User: The target is Staphostatin B from Staphylococcus aureus.

Target sequence: MYQLQFINLVYDTTKLTHLEQTNINLFIGNWSNHQLQKSICIRHGDDTSHNQYHILFIDTAHQRIKFSSIDNEEIIYILDYDDTQHILMQTSSKQGIGTSRPIVYERLV

Starting binder: MPYSLVYIAKDGEVYRFDVEVEKSFRGFLVKVKDEKGKIHRLFVPEEDVKEYAFYNGFEDVEDLRDVVYDMMWGFLERIVKQ

Predicted structure:
Amino acid sequence: MYQLQFINLVYDTTKLTHLEQTNINLFIGNWSNHQLQKSICIRHGDDTSHNQYHILFIDTAHQRIKFSSIDNEEIIYILDYDDTQHILMQTSSKQGIGTSRPIVYERLV
Amino acid sequence: MPYSLVYIAKDGEVYRFDVEVEKSFRGFLVKVKDEKGKIHRLFVPEEDVKEYAFYNGFEDVEDLRDVVYDMMWGFLERIVKQ
């Protein structure tokens, strides 16, 4: 049984450039790690979405974004784009030490 | 070349910075240019960069400057909040 996490990324499209939006779009999709039986569904969201996450930081040169859940802002999620079939996700805590080991997710279908 | 880093505040306001990182003796010289053209300068000791890399999952990084760019998120937050 896979653990599924829904990530609805919330940001104001009118305030971001095309390059910045393209960087976010790299992560949109359904992804899984079969070894850990974890899946994530990353979508564009809005203020009516369940599971809202606010984007905090965009590094377009390294294809990296950082975001946090509106329900628990102490957990920082970090996504790195590897290629069209793989992304990496890590978590860190504002109050904790260090960042989790990256989990590699493969694009579904 | 300078990198564009984007900080998004809690209210949704977007702040853009041009960041240059240059290797210097025992560390890195960083120039952060905000949208008003003001230049913020700092020196990041190499020891701090290596410590950050260890605790933040930058294993096998070829260029420590990539780590410094990631470290700037906290500095950008300070600039925005002052």

None of these binders has been made or tested, so all structures and binding effects are predictions.

In the first round, binder loop residue G57 only grazes target Q90. Judge the G57N variant: does binding drop?

Reply: No, predicted binding climbs, and this becomes the current lead. The asparagine hydrogen-bonds to the backbone of target T99 and S100 and rests against R101 and P102. It probably helps by gripping a loop that glycine has no side chain to reach.

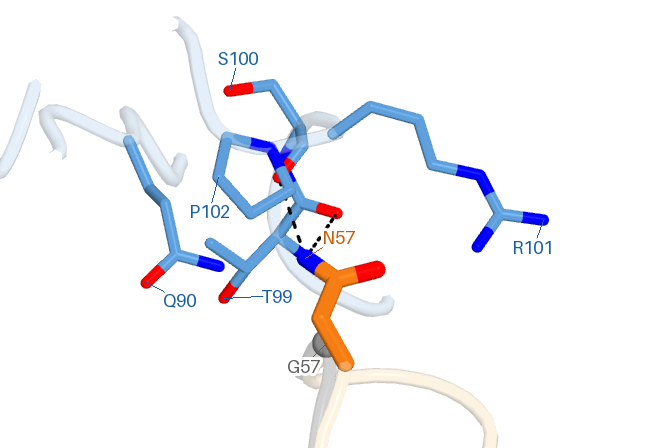
G57N near target Q90 and T99 to P102, with the old residue gray, the new one orange and target residues blue. Each close-up shows one of several predicted models, with close polar atoms joined by dashes; a bond that most other predictions lack is treated as absent in the text.

User: Binder I8, in the first strand, touches target I55 and L56 and shares a backbone hydrogen bond with L56. Does I8M leave binding intact?

Reply: No, it impairs predicted binding, so I8 stays. Methionine keeps those contacts and adds target L16, while binder E59 loses a salt bridge to target R101. Holding a more flexible side chain in place may carry a cost.

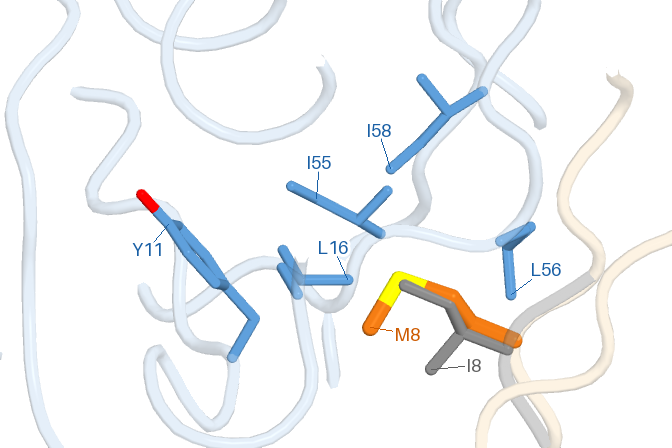
I8M beside target Y11, L16, I55, L56 and I58.

User: On the same strand, binder V6 lies against target E20 and I58 and pairs with the I58 backbone. Does V6A reduce affinity?

Reply: No, computed affinity stays about as is, and the current lead keeps valine. Alanine retains the backbone bond but gives up the packing. New contacts from binder I8 to target F57 and I58 may compensate.

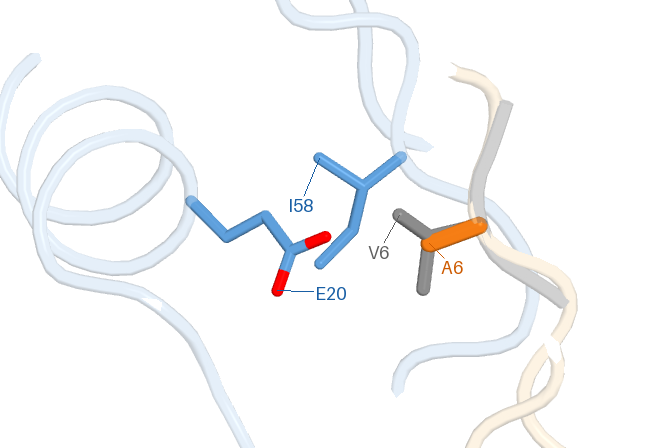
V6A beside target E20 and I58.

User: With valine still against target E20 and I58, does binding get worse or better with V6M?

Reply: Much worse, the predictions say, and the swap is dropped. Methionine touches the same residues and keeps the backbone bond, so its contacts don't explain so large a loss. Possibly its length disturbs the fit, since binder V14 and N56 lose packing against target K15 and T99, respectively.

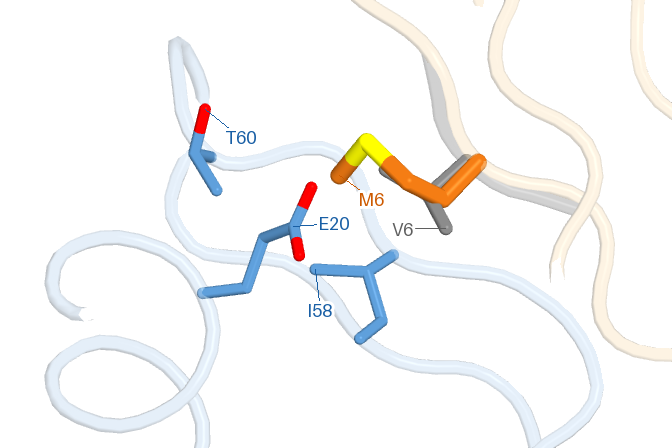
V6M beside target E20, I58 and T60.

User: This round changes that same valine along with binder D70, which forms salt bridges from the second helix to target R64 and K66. Gain, loss or no change from V6I/D70W?

Reply: A predicted loss, so neither is kept. Isoleucine preserves valine's contacts, while tryptophan lies against target R64, K66 and I78 without the salt bridges. Losing that charge pairing is a plausible cause, but the two swaps aren't separated.

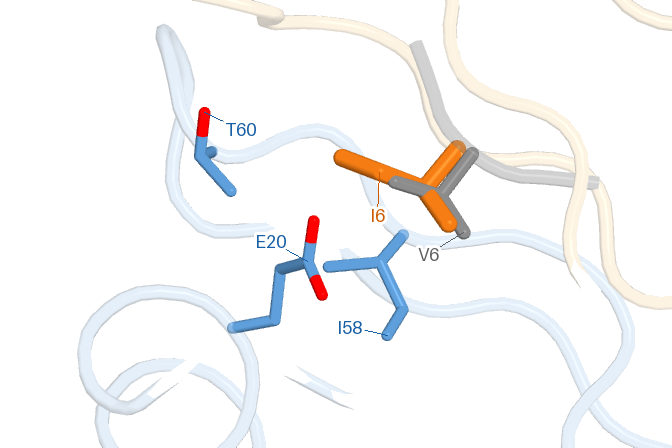
V6I beside target E20, I58 and T60.

User: Binder W73, also in the second helix, nestles among target L56, F57, K66 and I76. Suppose someone swaps in W73E. Would that be an upgrade?

Reply: No, a modelled downgrade, and the current lead stands. Glutamate still touches target F57 and K66 and forms a salt bridge with K66, but it loses L56 and I76 and sits near the negative D59. The bridge probably can't repay the repulsion and lost hydrophobic contact.

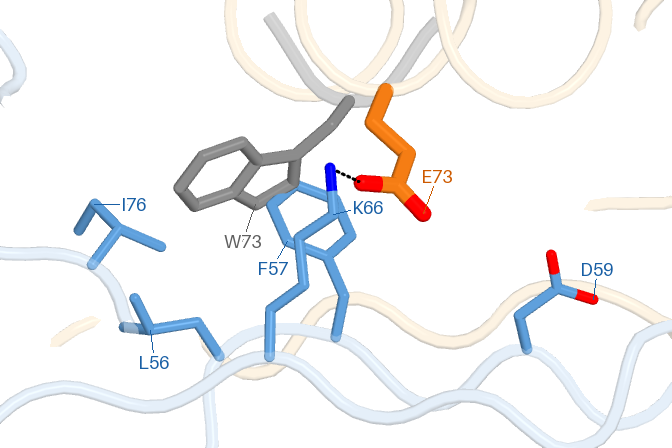
W73E among target L56, F57, D59, K66 and I76.

User: Tryptophan still covers that largely hydrophobic patch, then. Judge W73F: does binding drop?

Reply: No, it is predicted to climb, making G57N/W73F the current lead. Phenylalanine touches the same four target residues. A smaller ring may fit more comfortably, though the contacts alone don't show why.

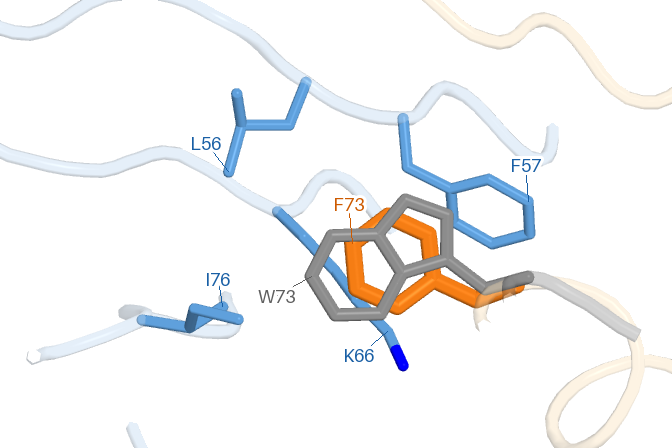
W73F among target L56, F57, K66 and I76.

User: Binder N57 now bonds to the backbone of target T99 and S100 and touches S100 and R101. Binder D66, in the second helix, touches and hydrogen-bonds to target H62. Does N57Y/D66Q leave binding intact?

Reply: Yes, and predicted binding improves, so both join the current lead. Tyrosine trades the hydrogen bonds for packing along target T99 through P102, and glutamine touches H62 without bonding to it. The ring's broad surface may suit that loop, but neither swap can be credited alone.

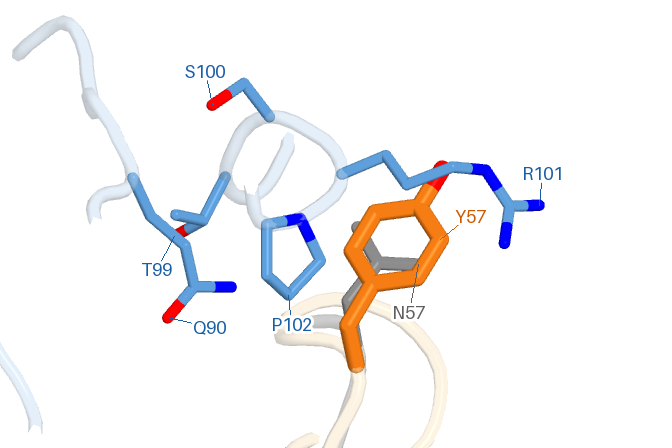
N57Y near target Q90 and T99 to P102.

User: In the binder's first strand, S4 hydrogen-bonds to target T60, including backbone to backbone, and I8 still meets target I55 and L56. Does S4R/I8H reduce affinity?

Reply: Yes, it sharply reduces computed affinity, and both are discarded. Arginine keeps a bond to target T60 but loses the backbone pairing. Histidine retains isoleucine's contacts and adds target I58. Weaker strand pairing or a polar ring among hydrophobic side chains could be responsible.

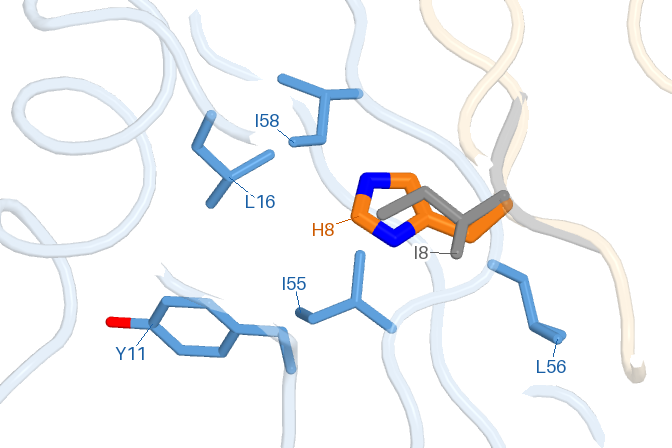
I8H beside target Y11, L16, I55, L56 and I58.

User: Binder R16, in the second strand, bonds to the backbone of target K15 and forms a salt bridge with E20. Is binding worse or better with R16W?

Reply: Worse, by prediction, so arginine stays. Tryptophan leans on target L16, T17 and E20, which apparently doesn't make up for the lost polar interactions.

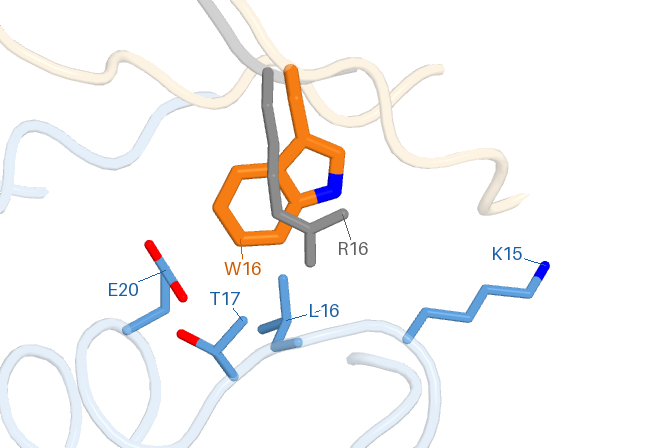
R16W near target K15, L16, T17 and E20.

User: Binder F73 contacts target L56, F57, K66 and I76. Gain, loss or no change from F73Y?

Reply: Essentially no change is predicted, and phenylalanine remains. Tyrosine loses target I76 but holds the other three, suggesting that the shared ring does most of the work.

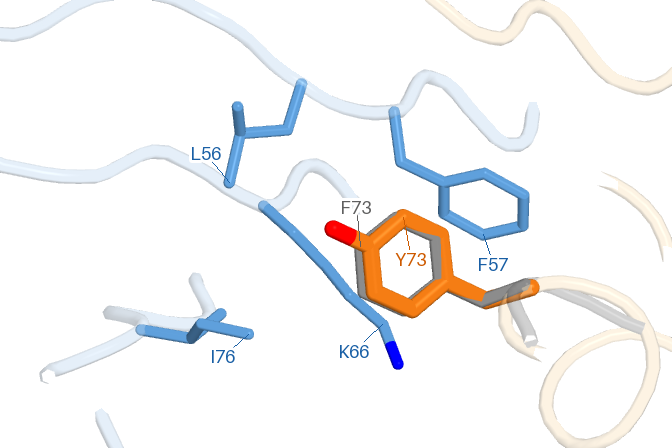
F73Y among target L56, F57, K66 and I76.

User: Binder Q66 rests on target H62, and F73 on that same patch. Suppose someone restores the starting residues with Q66D/F73W. Would that be an upgrade?

Reply: No, a computed downgrade, so the current lead holds. Aspartate regains the hydrogen bond to target H62, and tryptophan has the same partners as phenylalanine. This fits the earlier preference for the smaller ring, though the share due to binder position 66 is unresolved.

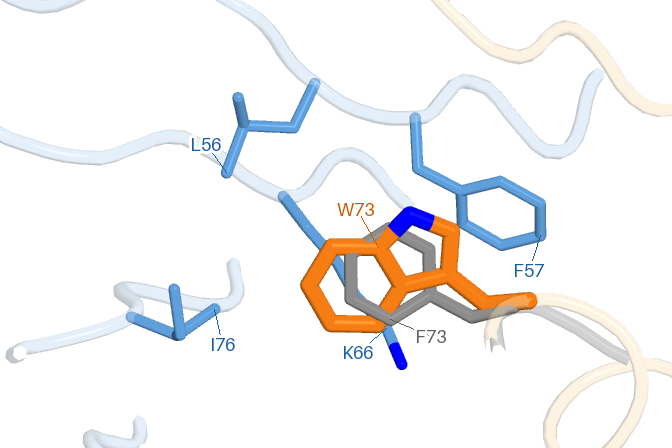
F73W among target L56, F57, K66 and I76.

User: Binder V6 still sits against target E20 and I58. Judge V6A on the current lead: does binding drop?

Reply: Yes, predicted binding drops, and valine is retained. Alanine again keeps only the backbone bond to target I58. The swap is neutral in the earlier design, so the missing packing seems to matter differently depending on the rest of the binder.

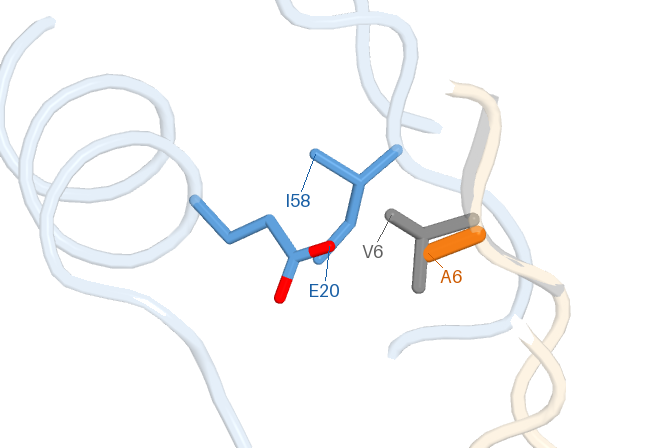
V6A next to target E20 and I58.

User: Binder I8 still touches target I55 and L56. Does I8M leave binding intact in the current lead?

Reply: Yes, modelled binding is essentially untouched, and isoleucine stays. Methionine keeps those contacts and the backbone bond, and now reaches target Y11. A new hydrogen bond from the binder A9 backbone to target H54 may offset the cost seen earlier.

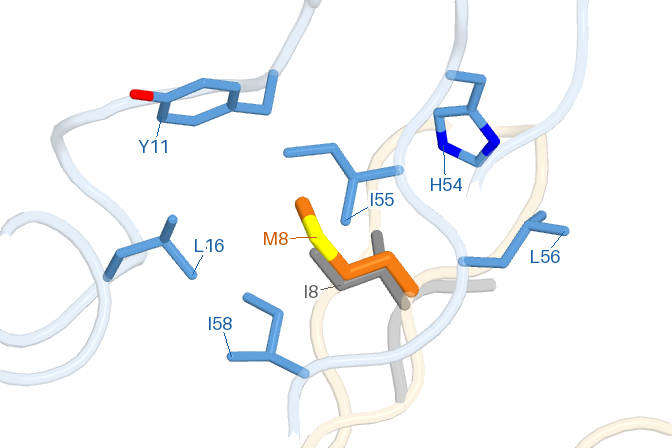
I8M beside target Y11, L16, H54, I55, L56 and I58.

User: Which design is best overall?

Reply: The one carrying G57Y/D66Q/W73F, which is predicted to bind far better than the start and has a confidently modelled interface.

Final binder: MPYSLVYIAKDGEVYRFDVEVEKSFRGFLVKVKDEKGKIHRLFVPEEDVKEYAFYNYFEDVEDLRQVVYDMMFGFLERIVKQ

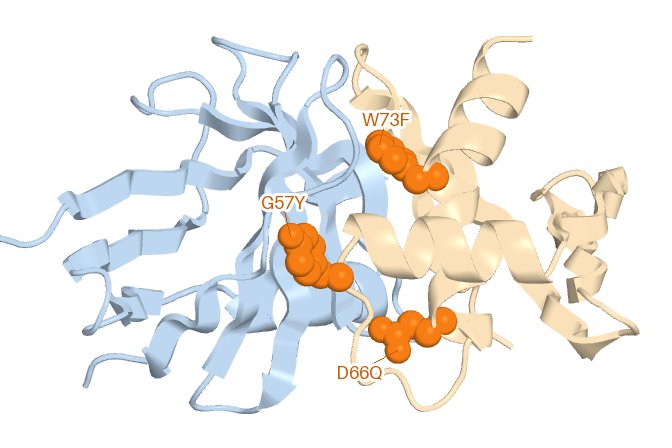
The final complex, with the target pale blue, the binder pale orange and the G57Y/D66Q/W73F side chains as orange spheres.

User: What does this target want from a binder?

Reply: The predictions favor a binder strand whose positions 4, 6 and 8 pair with the backbone of target T60, I58 and L56. Compact valine suits position 6, where methionine is very costly and alanine is neutral at best. Isoleucine suits position 8, where methionine brings no gain, and the S4R/I8H combination is one to avoid.

They also favor an aromatic ring at binder position 73, phenylalanine or tyrosine, against target L56, F57 and K66. Tryptophan does less well there, and glutamate worse still. Binder position 57 benefits from a side chain that reaches the target's T99 to P102 loop: asparagine helps, and tyrosine together with binder Q66 does better.

Finally, they favor keeping the charge pairs, binder R16 with target E20 and, less certainly, binder D70 with target R64 and K66. Both designs that trade these salt bridges for tryptophan packing are predicted to bind worse.